# Tuning a minibinder against a tetratricopeptide repeat protein

The target, a tetratricopeptide repeat protein from Acetobacteraceae: MNYQLSPYHRHFLFPTWIRRIRARKIIRLANQARDARQWSLATENFHEALKQVPHRYDLWVQYGHALKESGLIIDAELSYRIALHGNPECADTYLQLGHVLKLQNRLAEAKAAYQEASRLDPNLSKNI

The starting binder, 64 residues long: MSEEEEKRRREIYDALLKALEKLMKEAKEKDEDDPHSGEIDELLAILIEFMLDNMFKMRKEEKK

This is the structural model for those sequences.
């Protein structure tokens, strides 16, 4: 493999503007499915959008939400952890990670994730 | 999906998550002035796409 080339070599073959155009419509469909609580459809559309724009870490958070609502808890955990790679200081994502870890009965890890969320945004425990 | 299939999925995801966490830790330990930080981001992008493809493939096999 020649990934030692210029740092901007990508494994995606289409030009970036074409991928952005394709992703825009798919993201709209994903958001509409999410808002309509059609979680299976939302996961499919977020998945297809992320194939085009995998660096959109905000979409990995939304994908995690749709996966969690679809009962795919382990997949949701993976999606949230990927989102944290791109935005490691997002308190809300740590909160969501804590939730899915709790659903897996991984209480010590959930507590650690909740503590990190509170460290990043102290108002999460006080808001409401 | 059977409990056996769910256990295999969890094992695969645990291995991928461990690889991701290791790469994230290495990226964090390499300061922003490290000339290799961009290469670590590229490796993470490749791993992420592989994980995405794996998640999609397993979901299709699970379809009722």

The site is mostly helical, with a greasy surface formed by the target's W60, Y63, L78 and I82, and polar residues such as H47, D75, R81 and H85 nearby. Two binder helices lie against it. The first presents Y13, L17, L20 and M24, and the second I48, M51, L52, M55 and R59.

Nothing here has been assayed: all structures and effects on binding are model predictions. Each variant is made from the running best and compared with it. Substitutions always refer to the binder.

## E42D and L44I

What would you expect E42D and L44I to do to binding, if anything? Probably nothing, by the prediction. D42 gains a salt bridge to the target's R19 and touches F12, while residue 44 moves from the target's H85 to P54. The new contacts bring no net benefit, and the starting design stays.

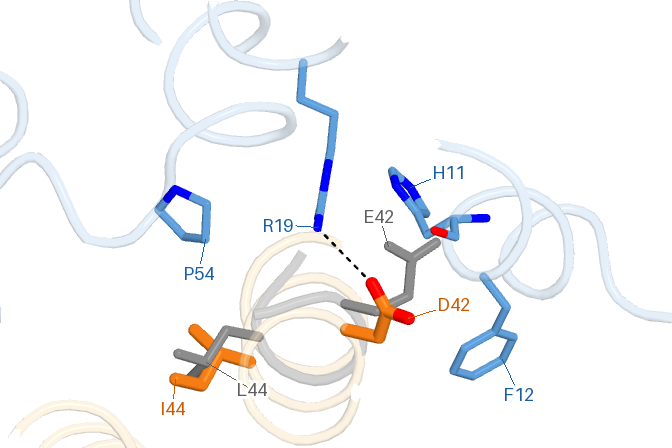
E42D and L44I near the target's F12, R19 and P54, with the old binder laid onto the new pose, old side chains gray, new ones orange and target residues blue. Here and below, any dashes link polar atoms that lie close in one sampled model; only those that persist from model to model count as bonds in the text.

## R10A, L17G, L44Y and R59F

What happens to binding with R10A, L17G, L44Y and R59F? It is predicted to go down, and the variant cannot be placed reliably. Glycine removes the side chain that met the target's L78 and R81, and phenylalanine cannot make R59's hydrogen bond to target Y63. Either could matter, as could the other substitutions.

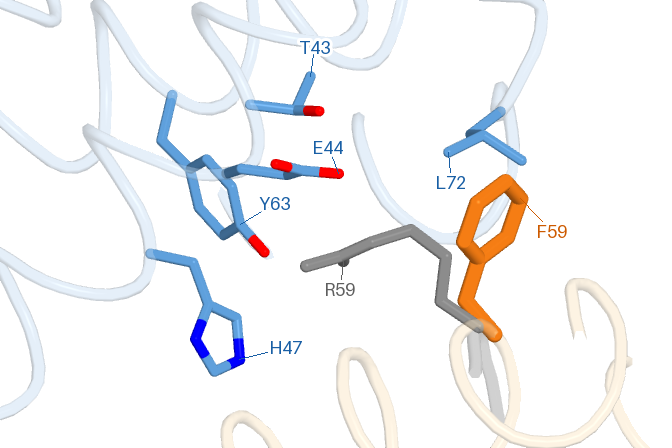
R59F near the target's H47, Y63 and L72, laid onto the earlier design's pose.

## I48L and E49R

Would ordering I48L with E49R give you a better binder? Yes, a far better one in the model, and it becomes the running best. The binder shifts, and L48 keeps the target's W60 while trading I82 for P54. R49 gives up glutamate's hydrogen bond to target H11, instead bonding to the backbone of K51 and resting against P54. A closer fit around that proline may outweigh repulsion from the target's nearby R19, though the credit cannot be divided.

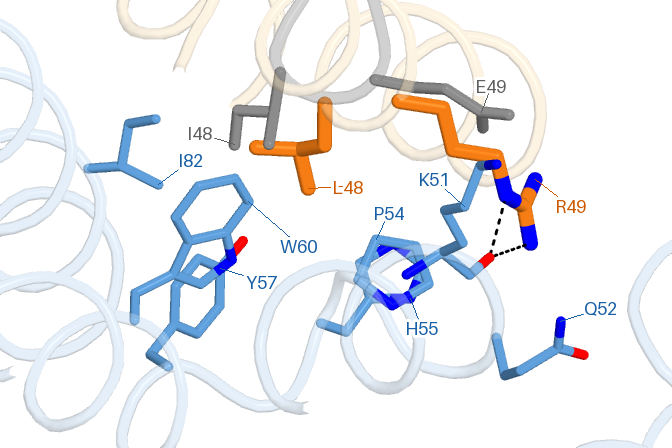
I48L and E49R among the target's K51, P54, W60 and I82.

## E21Q and G38Q

Suppose someone swapped in E21Q and G38Q. Would that be an upgrade? No, the prediction is more of a wash. Q21 touches the target's H85 as glutamate did, so the charge seems dispensable. Residue 38 makes no lasting contact either way.

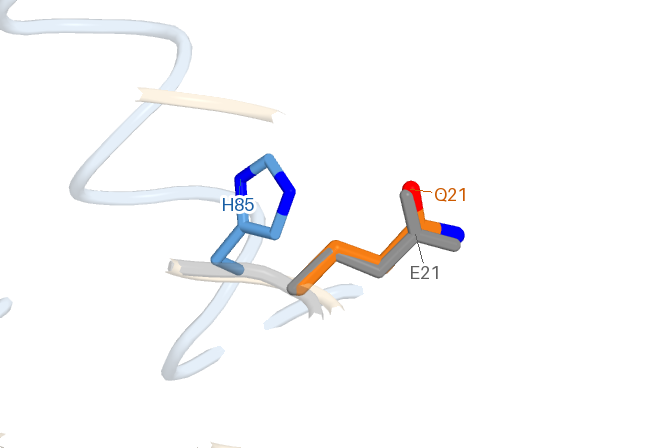
E21Q beside the target's H85.

## L52K and M55Q

How would you expect L52K and M55Q to affect binding? They probably weaken it, the model says. L52 nestles among the target's H47, L50, K51, W60 and Y63, but lysine keeps only H47. Q55 hydrogen-bonds to target Y63 but loses methionine's contact with L78, and the binder shifts. Polar groups seem poor replacements on this greasy surface.

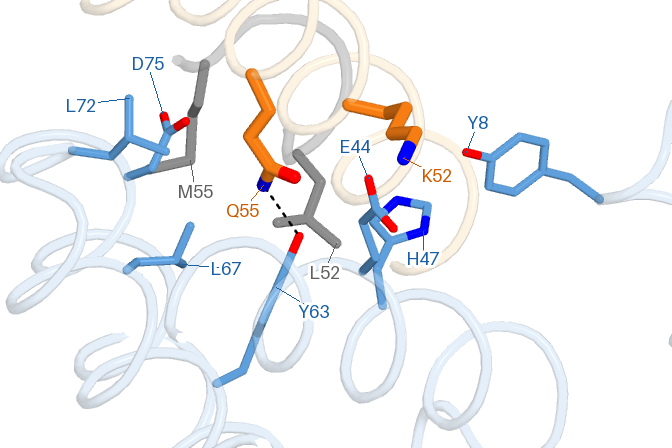
L52K and M55Q near the target's H47, Y63 and L72.

## P35K and L52I

What becomes of binding in the P35K and L52I variant? It is predicted to fall. I52 meets the same target residues as leucine, and loop residue 35 stays off the interface, so the contacts leave this unexplained. Isoleucine's branch near the backbone may fit less well, or the loop may miss its proline.

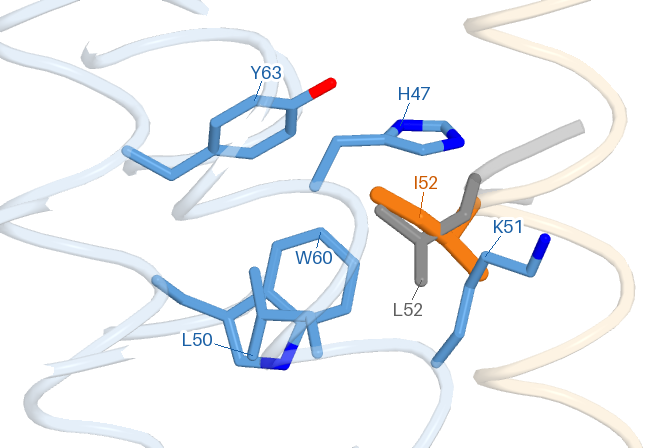
L52I among the target's H47, L50, K51, W60 and Y63.

## D41H and L47H

Would D41H with L47H give you a better binder? Yes, a better one by prediction, and it is the new running best. The binder's H47 reaches the target's Y3, which leucine did not, while H41 has no stable partner. Elsewhere, binder M51 regains target L78 and binder R9 meets target I74, though R10 loses a hydrogen bond to target Q104. The gain may be partly indirect.

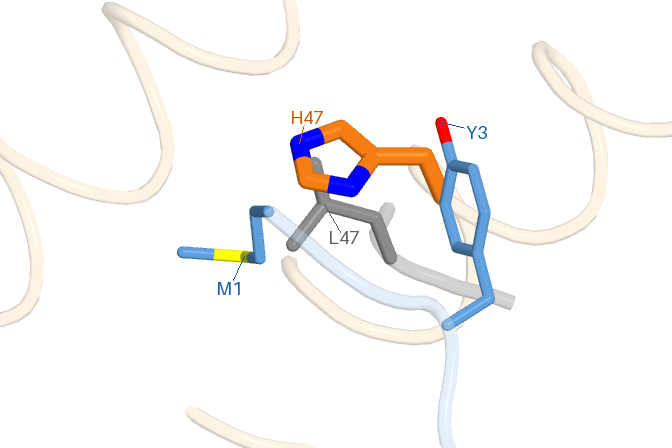
L47H beside the target's M1 and Y3.

## E6M, L23T, E42L and L52Y

Suppose E6M, L23T, E42L and L52Y went in together. Is that an upgrade? No, a large predicted downgrade. Y52 keeps only the target's H47, and as the binder shifts, L48 loses target P54. M6 still touches target I74, while T23 and L42 lack partners. A ring too bulky for leucine's pocket is a plausible cause, though not an isolated one.

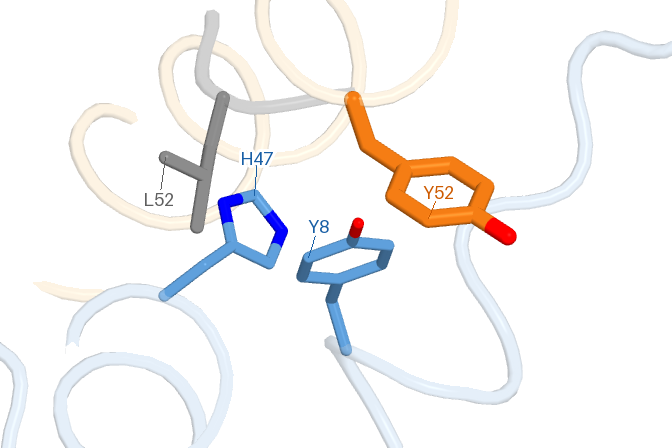
L52Y near the target's Y8 and H47.

## M58N and E62N

What do you expect from M58N and E62N? Probably no change in computed binding. Neither position engages the target before or after. The binder's R10 recovers its hydrogen bond to target Q104, to no clear benefit.

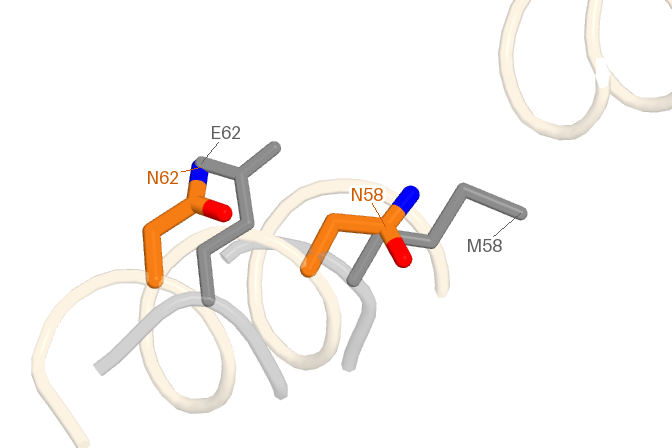
M58N and E62N, with no target residue close enough to draw.

## L16F and L52T

What happens to binding with L16F and L52T? The model has it dropping sharply. Small, polar T52 hydrogen-bonds to the target's H47 but gives up L50, K51, W60 and Y63. F16 loses leucine's contact with target M1, and the binder shifts. The new bond apparently cannot pay for the lost packing.

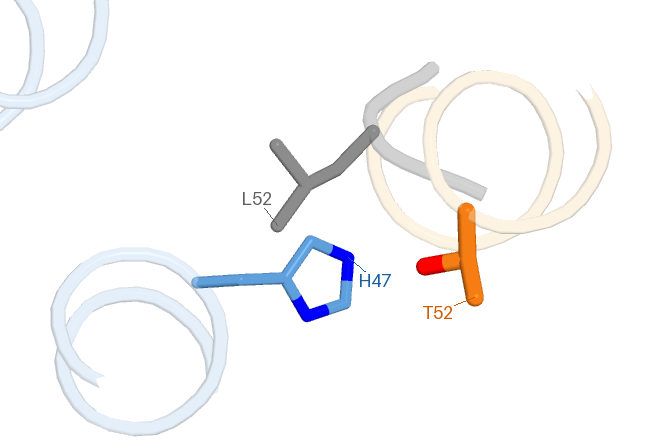
L52T beside the target's H47.

## R10H and A45Y

Would ordering R10H and A45Y get you a better binder? No, an equivalent one, as modelled. H10 gives up a salt bridge to the target's E77 but escapes repulsion from R106, touches I74 and hydrogen-bonds to Q104. Y45 lies against target R19 and P54, while L48 loses target W60. Gains and losses may cancel.

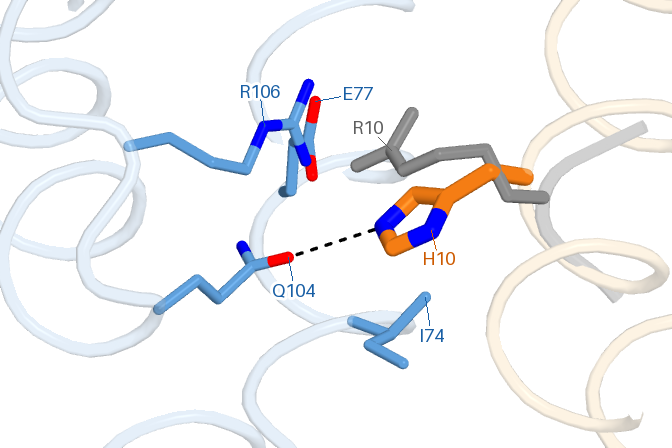
R10H among the target's I74, E77, Q104 and R106.

## L23K and R59V

Suppose someone tried L23K and R59V. Would binding benefit? No, this is a steep predicted downgrade. R59 hydrogen-bonds to the target's Y63, touches L72 and forms a salt bridge with D75. Short, uncharged valine does none of this, and the binder shifts. Residue 23 stays off the interface, making the lost arginine the likelier cause.

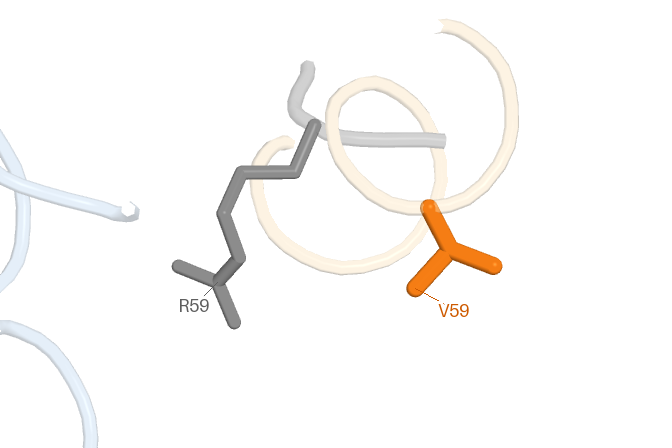
R59V, with no target residue close enough to draw.

## L17F and A19P

What would L17F and A19P do to the strength of binding? The prediction is that they weaken it greatly. F17 keeps the target's L78 and R81 and adds I82, but binder L20, M24 and M51 each lose a target contact. The ring may crowd its neighbors. P19 never engages the target, yet proline lacks the backbone NH a helix needs and could distort the first helix.

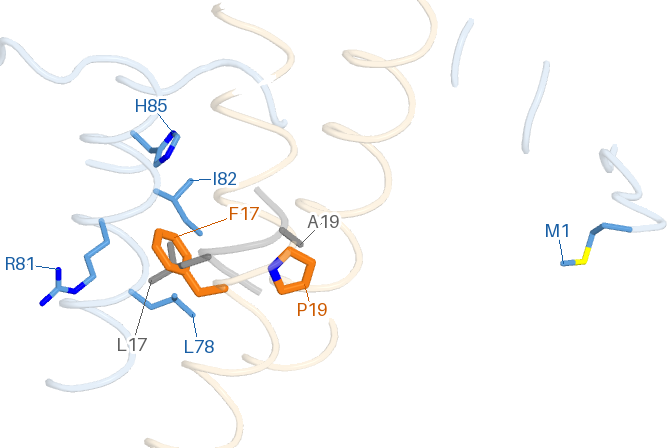
L17F and A19P, with the target's L78, R81, I82 and H85.

## R9Q, L44I, A45G and N54V

What happens to binding with R9Q, L44I, A45G and N54V? It is predicted to go up, making this the running best. Q9 keeps the target's I74 and replaces a salt bridge to D75 with a hydrogen bond. I44 now rests against target H55, which also forms hydrogen bonds involving the backbone with binder G45 and H41. V54 has no partner. Losing alanine's methyl may let the helix approach that target loop, but no substitution is isolated, and L44I was earlier part of a neutral pair.

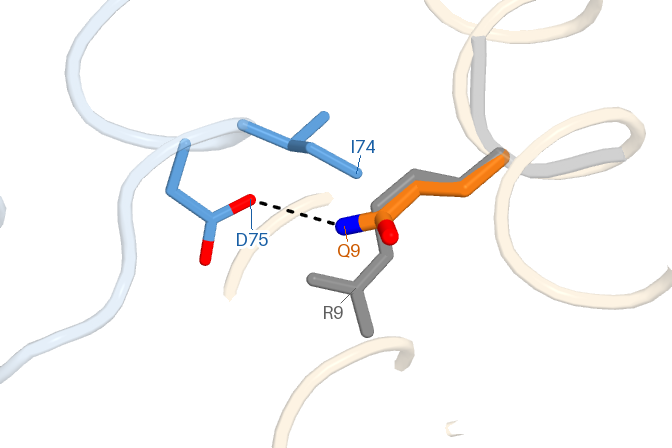
R9Q beside the target's I74 and D75.

## L48I, F50Y, M51A and L52I

Would L48I, F50Y, M51A and L52I make a better binder? No, a far worse one in the model. I48 loses the target's Y57, and I52 loses Y63. A51 only grazes target I82, where methionine covered both L78 and I82. Y50 makes no contact. Thinner packing across the greasy center is the likely cost.

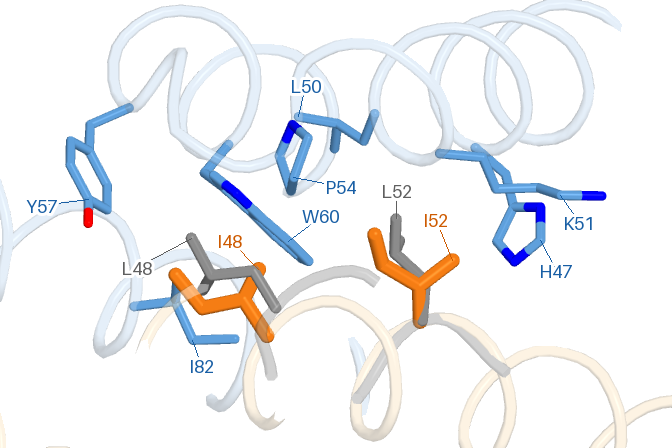
L48I and L52I among the target's H47, P54, Y57 and W60.

## E5Q and F56I

Suppose E5Q and F56I were swapped in. Is that an upgrade? No, the computed result is a wash. I56 sits against the target's H47, which phenylalanine only brushed, and residue 5 remains without a partner. This edge of the interface seems tolerant.

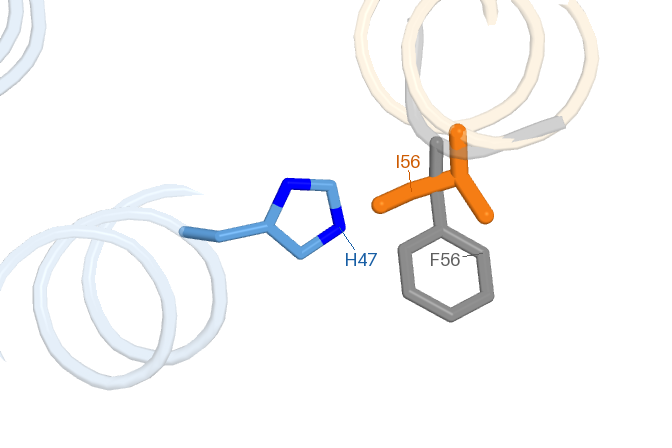
F56I beside the target's H47.

## L20I, E42D, I44L and F50Y

What would you expect of L20I, E42D, I44L and F50Y? They probably weaken binding, by the prediction. I20 loses leucine's contacts with the target's I82 and H85, the clearest suspect. L44 still meets target H55, while D42 and Y50 have no stable partners.

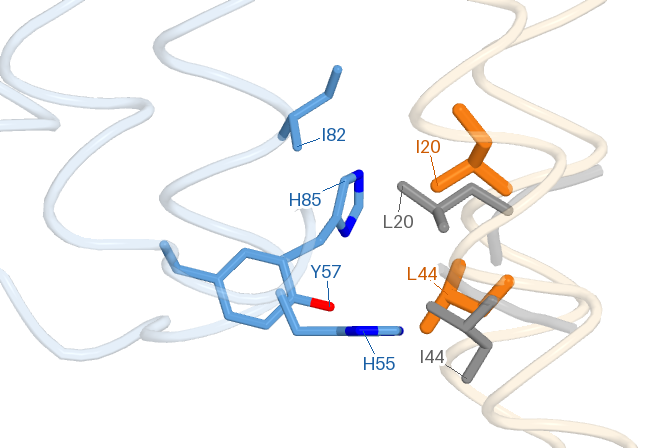
L20I and I44L near the target's H55, I82 and H85.

## E6K and K57L

What happens to binding in the E6K and K57L variant? It is predicted to stay put. K6 touches the target's I74 as glutamate did, suggesting that the carbon stem matters more than the charge. Residue 57 stays clear of the target.

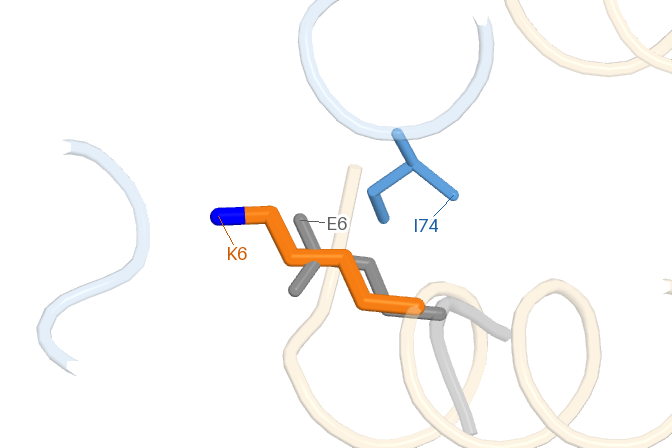
E6K beside the target's I74.

## Q9H, R10L, L48M and M55H

Would ordering Q9H, R10L, L48M and M55H give you a better binder? No, a far worse one by prediction, with no trustworthy placement on the target. The replaced residues had hydrogen-bonded to the target's D75 and Q104 and covered P54, Y57, W60, Y63 and L78. With so much disturbed at once, no single cause can be named.

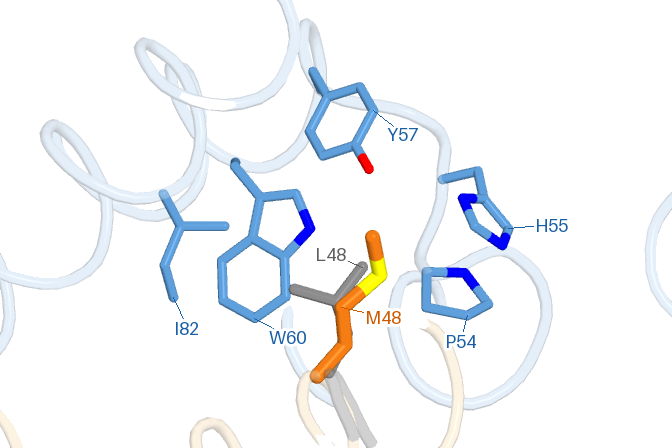
L48M near the target's P54, Y57 and W60, laid onto the earlier design's pose.

## What this target wants

The best design overall carries R9Q, D41H, L44I, A45G, L47H, I48L, E49R and N54V. It is predicted to bind far better than the start, with a confidently modelled interface.

Its sequence: MSEEEEKRQREIYDALLKALEKLMKEAKEKDEDDPHSGEIHELIGIHLRFMLDVMFKMRKEEKK

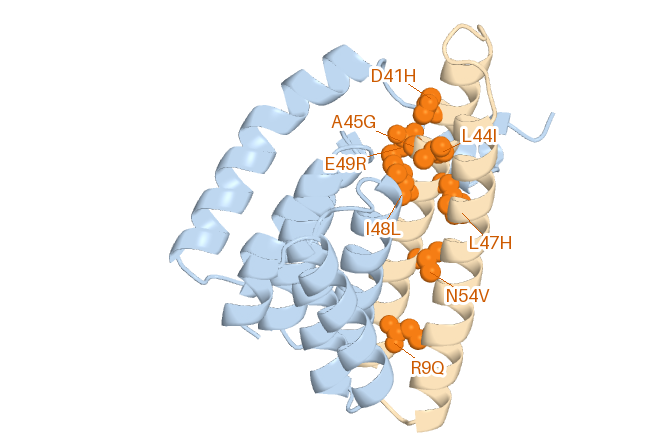
The final complex, with the target pale blue, the binder pale orange and side chains that differ from the start as orange spheres.

Since substitutions came in groups, lessons about single positions are inferences. The predictions favor a hydrophobic center on the binder: L48 against the target's P54, Y57 and W60, L52 among H47, L50, K51, W60 and Y63, and M51 and M55 over L78. On the binder's first helix, they favor L17 and L20 along target L78, R81, I82 and H85.

Around that center, they favor polar partners for the target's D75, supplied by binder Q9, Y13 and especially the long, positive R59. Binder R49 by target P54, and H41, I44 and G45 by target H55, all arrive with predicted gains. Binder positions 5, 6, 21, 38, 56, 57, 58 and 62 tolerate the substitutions tried.

The predictions argue against replacing L52, whether with a charged, small polar, aromatic or isomeric side chain. They also discourage isoleucine at 20 or 48, shrinking M51, polar residues at 55, glycine or phenylalanine at 17, proline within the first helix, and trading R59 for a hydrophobic residue.